The starting design was a nanobody against the bacterial transcriptional repressor MprA. All structures and binding outcomes described here were computed, and none was measured.

Target sequence: MSERDPLPAERKVLERLGHLPLDFRAMAAVSNLFRASTAIRRHMERTVLAEDRLSWTSFVVLWVLWVWDEMESRDLAAAVGISRPTSTGVVTTLERRGLVQRRRSDEDGRMVRVSLTPAGRRLIGSLFPRFNAAEAAVAACLTPQEQEALAGMLRAMYRTVGGNGAEG

Starting binder sequence: EVKLVESGGGLVQPGGSLRLSCAASGFTSTSALMGWYRQTPGKQRDLVADISRSGRTNYGDSVKGRFTISRDNTKNTVYLQMNSLKPEDTAVYYCARFWPGFHADTIYWGQGTQVTVSS

Modelled complex:
């Protein structure tokens, strides 16, 4: 059976629902995007991220701070795509581990800002190359040309649905 | 409504200097990365420099040591000091503001300001 063949679940859907006037080609494309995304995220959590005792969300927080530097706490929640209470909990956990720090504005501001500590910067800096190696291993089932084509197709769907991060 | 307003472009002789300014208005966040890109006809926009809210900078290789980016967070304004200008720096310079995000990136562009380095 080829790695490209339909999954058992997909065959069952066609068996039970194939008589309906549905767009099964579109279903296969969109459903497999969700399925692969979920499986890959779980894989990264169990392997690469577990080595540093990080959840997916904690990793994303560290990565955002690594790339964008210091951020207001509300902006961090938005950038990561989580609620403010969830962000506060994650930041508290990472702060307890010495990986991030919080500062209040010294002026009459009500802003709380979050940044990486030196330990946090070292951790994400050593982690990300290992994360990227795992990405390469996942993508190795595709040729370089197929990887480029896939990225382009995913961008097209992303833009079609108006994907964005909100700036508030 | 959000806006980026560039100023400071013009004609200058080789070896001269210019200072570009970009004022941002209508944005509610101060966490955005801001920067400058330049474009010549028929080519893609190339990074010139960017700067985070906290002042961490990044420069394109061709401008390192000659250009300096800075920002004034109280005025929501970013500046590009361009020294030792060369004819190859001739381009339209665009201000850019990047909304930070793992899942999405939003780029706001200014309308651009022409810089021409010629005798």
């Amino acid at each position: 059976m080829s790695e490209r063949d339909p999954l058992p679940a997909e065959r069952k859907v066609l068996e039970r629902l194939g008589h309906l006037p549905l767009d099964f080609r579109a279903m296969a494309a969109v459903s497999n995007l969700f399925r692969a995304s979920t499986a890959i995220r779980r894989h990264m959590e169990r392997t690469v991220l577990a080595e540093d005792r990080l959840s997916w969300t904690s990793f994303v927080v560290l990565w955002v701070l690594w790339v964008w530097d210091e951020m207001e706490s509300r902006d961090l929640a938005a950038a990561v795509g989580i609620s403010r209470p969830t962000s506060t909990g994650v930041v508290t956990t990472l702060e307890r581990r010495g990986l991030v720090q919080r500062r209040r504005s010294d002026e009459d501001g009500r802003m709380v800002r979050v940044s990486l500590t030196p330990a946090g910067r070292r951790l994400i800096g050593s982690l990300f190359p290992r994360f990227n190696a795992a990405e390469a291993a996942v993508a190795a089932c595709l040729t370089p040309q197929e990887q480029e084509a896939l990225a382009g197709m995913l961008r097209a769907m992303y833009r079609t649905v108006g994907g964005n991060g909100a700036e508030g | 409504e959000v806006k980026l307003v560039e100023s400071g472009g013009g004609l200058v002789q080789p070896g001269g200097s210019l200072r570009l300014s970009c004022a941002a208005s209508g944005f509610t966040s101060t966490s955005a990365l801001m920067g400058w890109y330049r474009q010549t006809p028929g080519k893609q926009r190339d990074l010139v420099a960017d700067i985070s809210r906290s002042g961490r900078t990044n420069y394109g290789d061709s401008v390192k040591g000659r250009f300096t980016i800075s920002r004034d967070n109280t005025k929501n304004t970013v500046y590009l000091q361009m020294n030792s200008l060369k004819p190859e720096d001739t381009a339209v310079y665009y201000c850019a503001r990047f909304w930070p995000g793992f899942h999405a990136d939003t780029i706001y562009w200014g309308q651009g300001t022409q810089v021409t380095v010629s005798s």

With each chain numbered sequentially, CDR1 hydrogen-bonded to target Glu72 and Asp75, and CDR2 lay against target Asp69 and Arg113. CDR3 covered a largely hydrophobic surface that included target Val60, Trp63, Trp68 and Met71. Each design was made from the best binder so far, called the template, and compared with it.

## Design 1

In p.Trp99Asp + p.Pro100Leu, the tryptophan had touched target Asp75, Ala166 and Glu167, and the proline target Trp68 and Met71. The predicted verdict was impaired binding, so the template stayed. No reliable pose emerged to explain the loss.

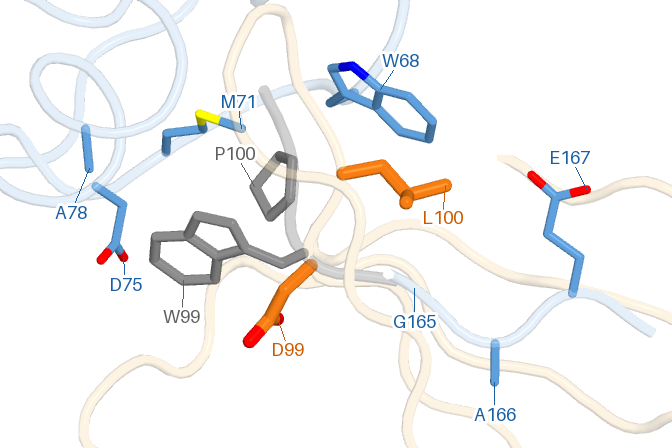
The site of p.Trp99Asp + p.Pro100Leu near target Trp68, Met71 and Asp75, with old side chains gray, new ones orange and target residues blue. These views use one predicted model apiece and draw its polar contacts as dashes; the discussion ignores those that don't recur across predictions.

## Design 2

Before p.Leu33Ile + p.Arg53Ser, the leucine rested on target Trp68 and the arginine lay against target Arg113. Predicted affinity increased, and this became the template. Ile33 kept the tryptophan contact, while Ser53 hydrogen-bonded to target Arg113 and the Glu70 backbone. Relief of repulsion between the arginines may have contributed, though the design did not separate the substitutions.

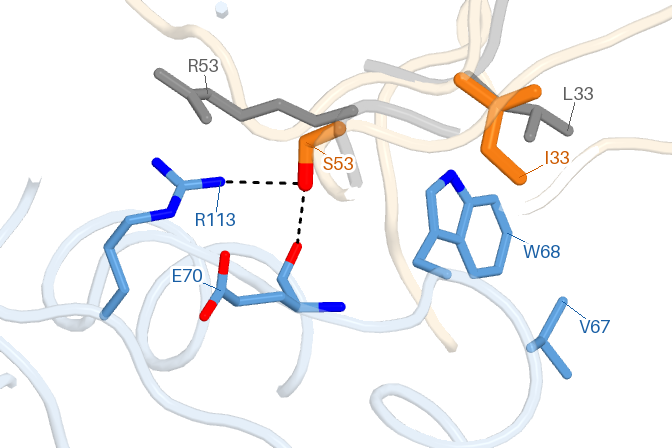
The site of p.Leu33Ile + p.Arg53Ser, with target Val67, Trp68, Glu70 and Arg113.

## Design 3

The pair p.Pro100Ile + p.Gly101Phe replaced the proline on target Trp68 and Met71 and a glycine that grazed target Trp63, Trp68 and Ala79. The modelled hold loosened, and the pair was dropped. Both new residues met target Trp68, but binder Phe98 lost its backbone hydrogen bond there. Proline and glycine may have been setting the loop's shape.

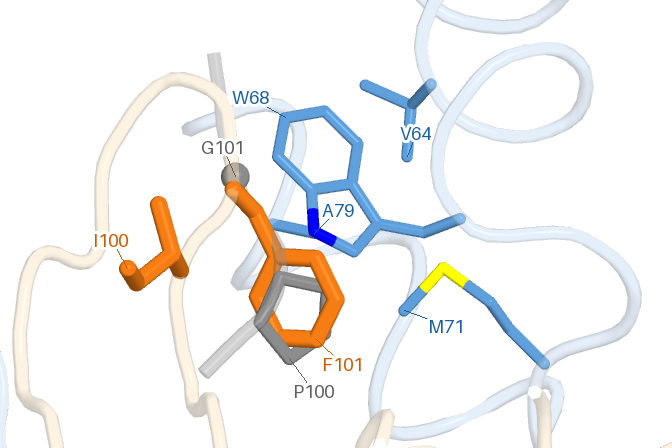
The site of p.Pro100Ile + p.Gly101Phe, with target Trp68, Met71 and Ala79.

## Design 4

In p.Ile33Tyr + p.Arg56Trp, the isoleucine had touched target Trp68, and the arginine had formed a salt bridge with target Asp69 while lying near Arg121. The computed verdict was far worse binding, and the template stayed. No dependable pose was found, but added bulk and a lost salt bridge were plausible causes.

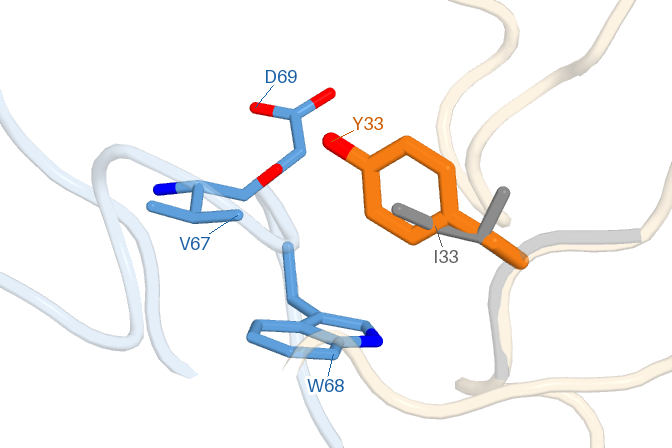
The p.Ile33Tyr variant laid onto the earlier design's pose, with target Val67, Trp68 and Asp69.

## Design 5

The substitutions p.Ser29Asn + p.Ile33Glu replaced a serine hydrogen-bonded to target Asp75 and the isoleucine on target Trp68. Adding them was predicted to make binding much weaker, and neither was kept. The binder could not be placed with confidence. A charge against the target's tryptophan may have been costly.

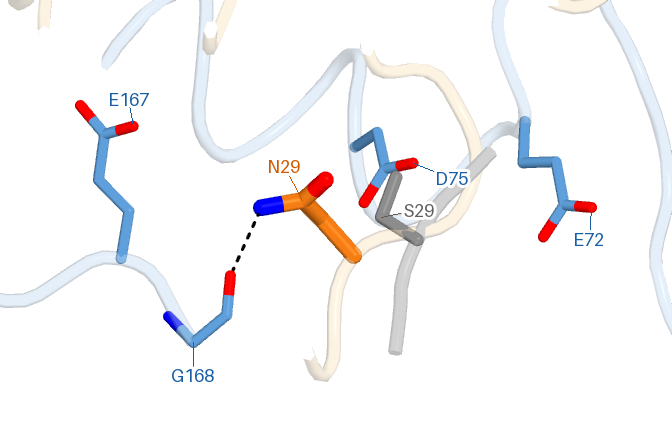
The site of p.Ser29Asn, with target Glu72 and Asp75.

## Design 6

Before p.Thr28Asn + p.Ser54Asn, the threonine brushed target Arg74 and the serine hydrogen-bonded to target Asp69. For predicted binding the pair was about neutral, and the template stayed. Asn28 made a backbone hydrogen bond with target Arg74, and Asn54 lay against target Asp69 and Glu70, apparently an even trade.

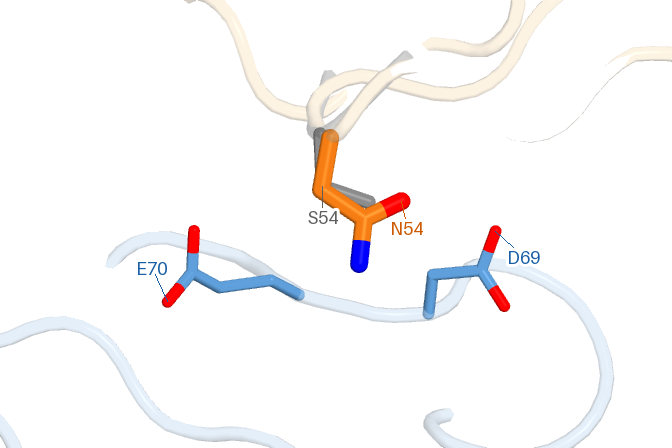
The site of p.Ser54Asn, with target Asp69 and Glu70.

## Design 7

In p.Ser54Ile + p.Ile107Ser, the serine had bonded to target Asp69, while the isoleucine had no lasting target contact. The predicted verdict was improvement, and both substitutions entered the template. Ile54 packed against target Asp69 and Glu70, and Ser107 stayed off the interface. Covering the carbon atoms of those acidic residues may have outweighed the lost hydrogen bond, although an indirect effect of Ser107 remained possible.

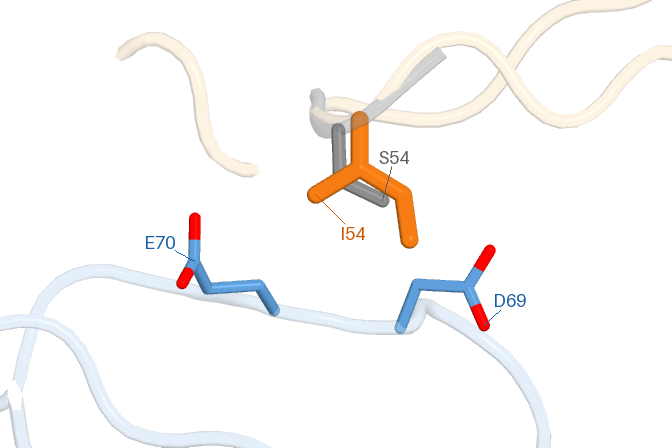
The site of p.Ser54Ile, with target Asp69 and Glu70.

## Design 8

The substitution p.Ser31Phe removed a serine that nestled against target Met71 and Asp75 and hydrogen-bonded to Asp75 and the Glu72 backbone. Expected affinity fell sharply, so the serine stayed. Phe31 touched target Met71, Glu72 and Arg113 but made neither bond, suggesting that the site suited a small polar group.

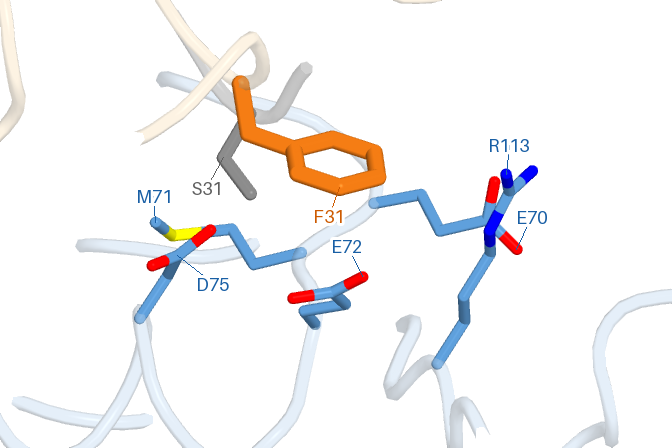
The site of p.Ser31Phe, with target Met71, Glu72, Asp75 and Arg113.

## Design 9

Here p.Trp99Asp alone replaced the tryptophan lying on target Asp75 and Glu167. The modelled hold tightened, and this became the template. Asp99 only skimmed target Trp68, while binder Ile33 gained contact with target Val67. The aspartate's own contacts did not explain the gain, but the result pointed to Leu100 as the likelier problem in design 1.

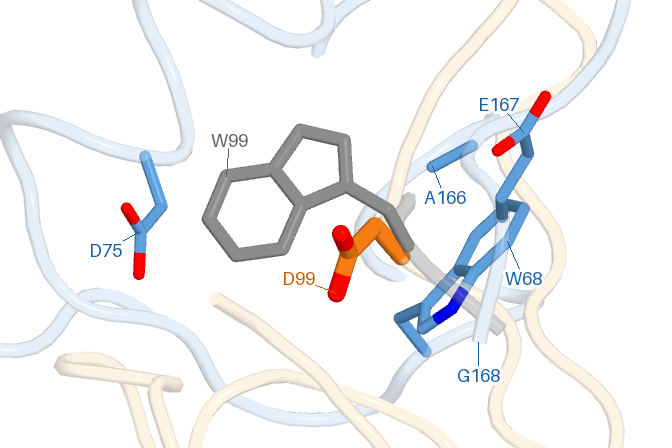
The site of p.Trp99Asp, with target Trp68, Asp75 and Glu167.

## Design 10

Before p.Ser53Asn + p.Ile54Asp, the serine bonded to the target's Glu70 backbone and the isoleucine covered target Asp69 and Glu70. Computed binding worsened greatly, and the pair was dropped. Asn53 scarcely reached the target, and Asp54 sat against target Asp69. Charge repulsion and the lost hydrogen bond could both have mattered.

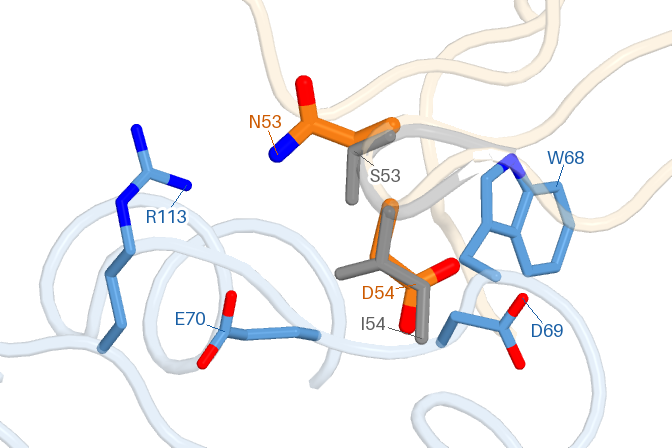
The site of p.Ser53Asn + p.Ile54Asp, with target Asp69, Glu70 and Arg113.

## Design 11

The pair p.Pro100Trp + p.His103Tyr replaced the proline on target Trp68 and Met71 and a histidine in faint contact with target Trp56, Val80 and Tyr158. Adding it weakened predicted binding, and the template stayed. Trp100 kept the proline's partners and also reached target Asp75 and Ala79, while Tyr103 met target Val80. The extra contact perhaps could not make up for proline's rigidity.

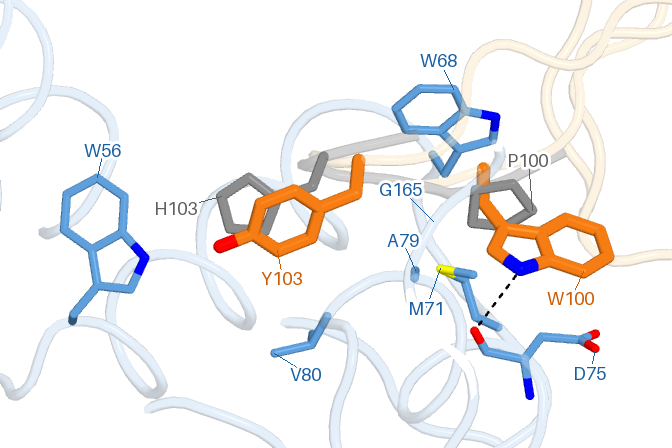
The site of p.Pro100Trp + p.His103Tyr, with target Trp68, Met71, Asp75, Ala79 and Val80.

## Design 12

With p.Ser29Phe, the binder gave up a serine hydrogen-bonded to target Asp75. This was strongly detrimental to predicted binding and was not kept. Phe29 found no stable partner, and binder Phe102 and Asp105 lost backbone hydrogen bonds to target Ala79 and Tyr158, respectively. The change in CDR1 thus seemed to unsettle CDR3 too.

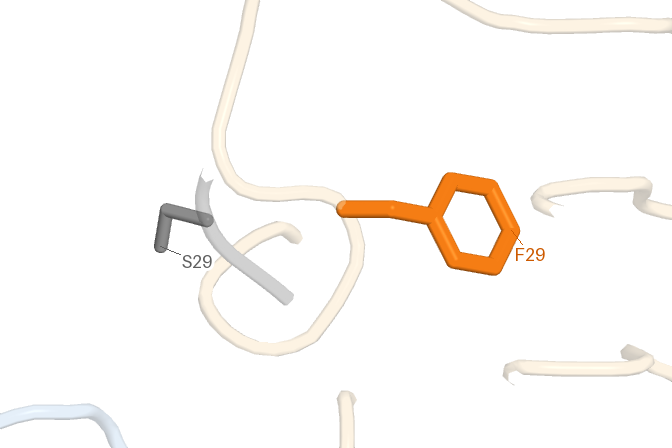
The site of p.Ser29Phe, with the old binder laid onto the new pose and no target residue near enough to draw.

## Design 13

The reversion p.Ile33Leu replaced the isoleucine touching target Val67 and Trp68. The predicted verdict was severe impairment, so isoleucine stayed. Leu33 kept only the tryptophan contact, and binder Ser52 and Ser53 lost contacts with target Asp69 and Glu70. Since the side chains are isomers, branching probably mattered for seating this region.

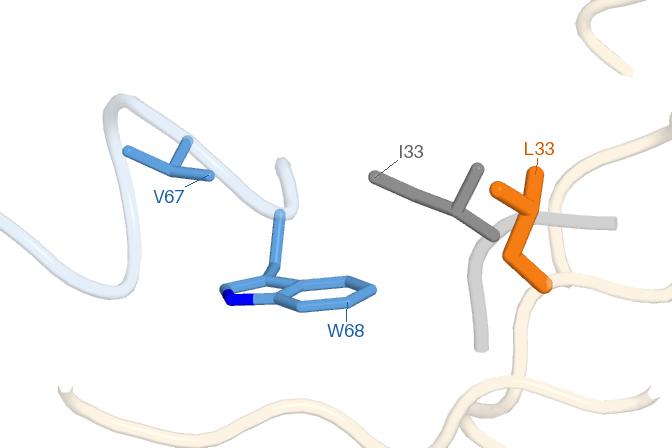
The site of p.Ile33Leu, with target Val67 and Trp68.

## Design 14

In p.Ser31Asp + p.Ala104Gly, the serine had engaged target Met71, Glu72 and Asp75, and the alanine had grazed target Tyr158. Expected affinity stayed roughly put, as did the template. Asp31 kept the bond to the target's Glu72 backbone and formed a salt bridge with target Arg113, perhaps offsetting repulsion from Glu72 and Asp75. Gly104 hardly touched the target.

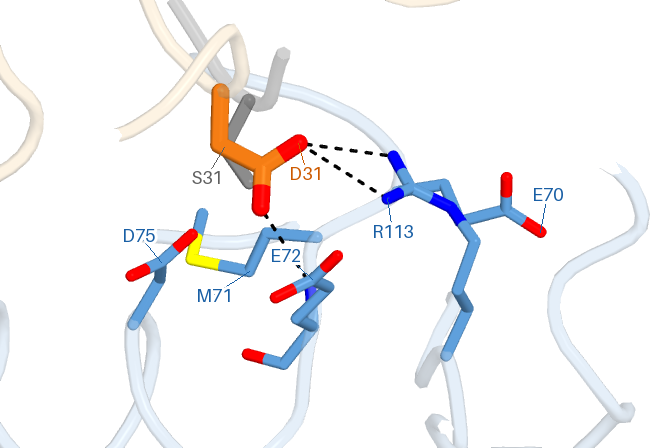
The site of p.Ser31Asp, with target Glu72, Asp75 and Arg113.

## Design 15

The pair p.Ser31Arg + p.Ala104Gly again replaced the serine at target Met71, Glu72 and Asp75 and the alanine near target Tyr158. The modelled hold loosened drastically, and the pair was dropped. No trustworthy pose resulted. Because design 14 shared Gly104, the arginine was implicated, probably being too large despite the acidic surroundings.

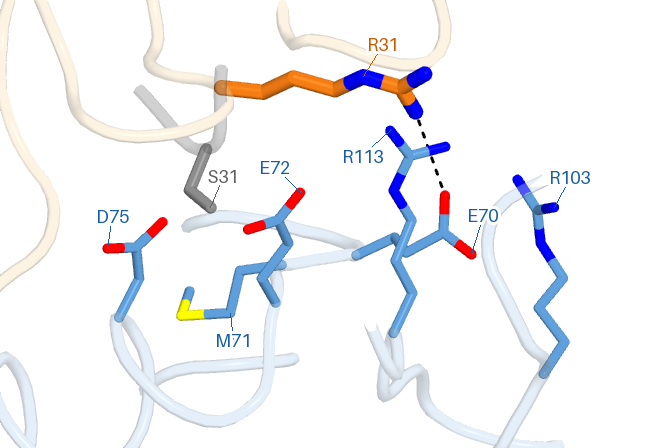
The site of p.Ser31Arg, with target Glu72, Asp75 and Arg113.

## Design 16

Before p.Ile54Ser + p.Phe98His, the isoleucine lay on target Asp69 and Glu70, and the phenylalanine made a backbone hydrogen bond with target Trp68. The computed verdict was worse binding, and the template stayed. His98 kept that bond and Ser54 bonded to target Asp69, but contacts with target Val67 and Tyr158 disappeared elsewhere. This fitted a preference for packing at binder position 54 without isolating it.

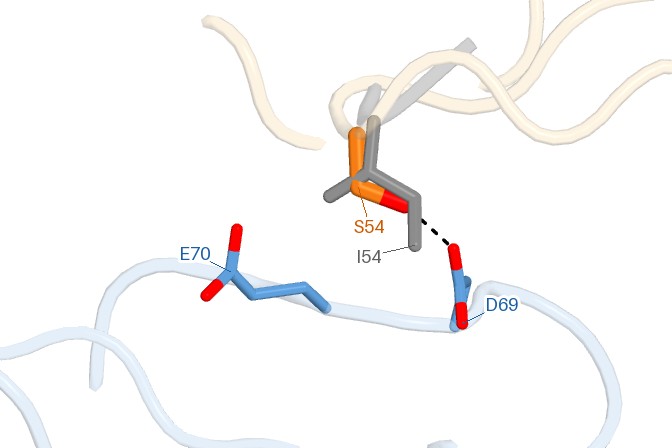
The site of p.Ile54Ser, with target Asp69 and Glu70.

## Design 17

The substitutions p.Phe98Asp + p.Pro100Val changed two partners of target Trp68, the proline also touching target Met71. Adding them made predicted binding far weaker, and neither was kept. Val100 preserved the proline's contacts, but Asp98 lost the backbone bond, and binder Phe102 left target Trp56 and Phe59. Either substitution might have distorted CDR3.

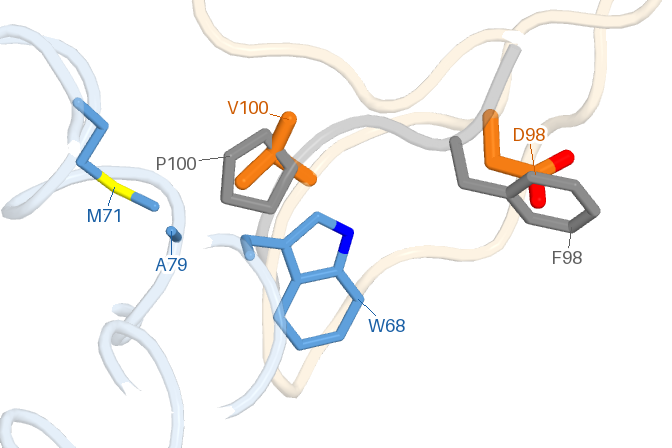
The site of p.Phe98Asp + p.Pro100Val, with target Trp68, Met71 and Ala79.

## Design 18

In p.Ser29Asn + p.Ile54Val, the serine had bonded to target Asp75 and the isoleucine had covered target Asp69 and Glu70. For predicted binding the pair was roughly neutral, and the template stayed. Both new residues packed against their predecessors' partners. The apparent tolerance of Asn29 suggested that Glu33 was the main liability in design 5.

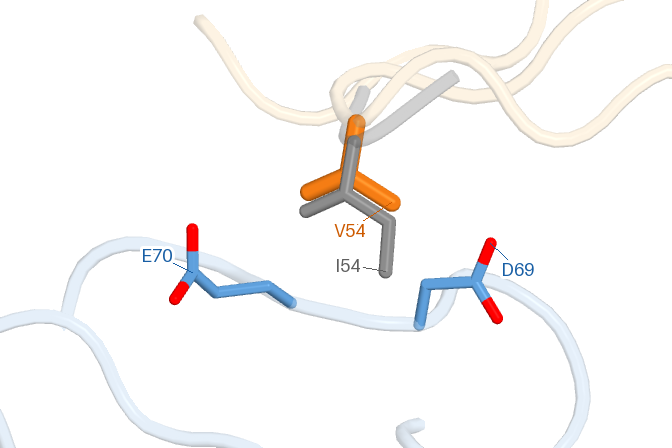
The site of p.Ile54Val, with target Asp69 and Glu70.

## What the predictions favored

The best binder was design 9, carrying p.Leu33Ile + p.Arg53Ser + p.Ser54Ile + p.Trp99Asp + p.Ile107Ser. It was predicted to bind far better than the start, with a confidently modelled interface.

Final binder sequence: EVKLVESGGGLVQPGGSLRLSCAASGFTSTSAIMGWYRQTPGKQRDLVADISSIGRTNYGDSVKGRFTISRDNTKNTVYLQMNSLKPEDTAVYYCARFDPGFHADTSYWGQGTQVTVSS

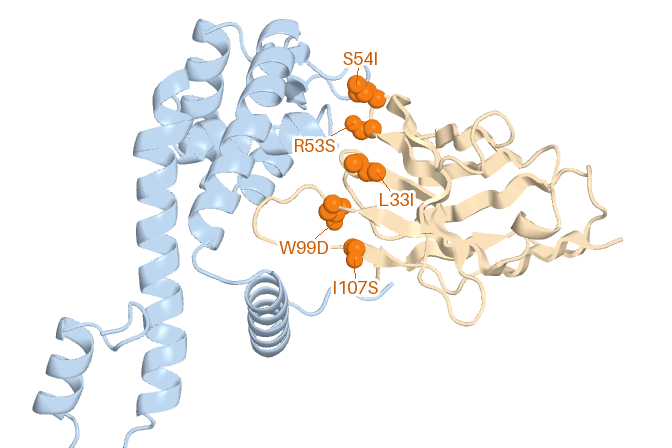
The whole final complex, with the target pale blue, the binder pale orange and side chains that differ from the start as orange spheres.

In CDR1, the predictions favored small polar residues at 29 and 31, facing target Asp75, and isoleucine at 33, against target Val67 and Trp68. Along the target's Asp69 and Glu70, they favored hydrogen-bonding serines at binder positions 52 and 53, isoleucine or valine at 54, and the salt bridge from Arg56.

In CDR3, Phe98 and Pro100 held target Trp68, and aspartate was preferred to tryptophan at 99. Binder Phe102 lay on target Trp56, Phe59, Val60 and Trp63, and binder Asp105 on target Tyr158, though neither was varied.

The predictions disfavored bulky residues at binder positions 29 and 31 and leucine at 33. Designs with tyrosine or glutamate at 33, aspartate at 54, or any tested replacement of Phe98 or Pro100 also fared worse, although each carried a second substitution.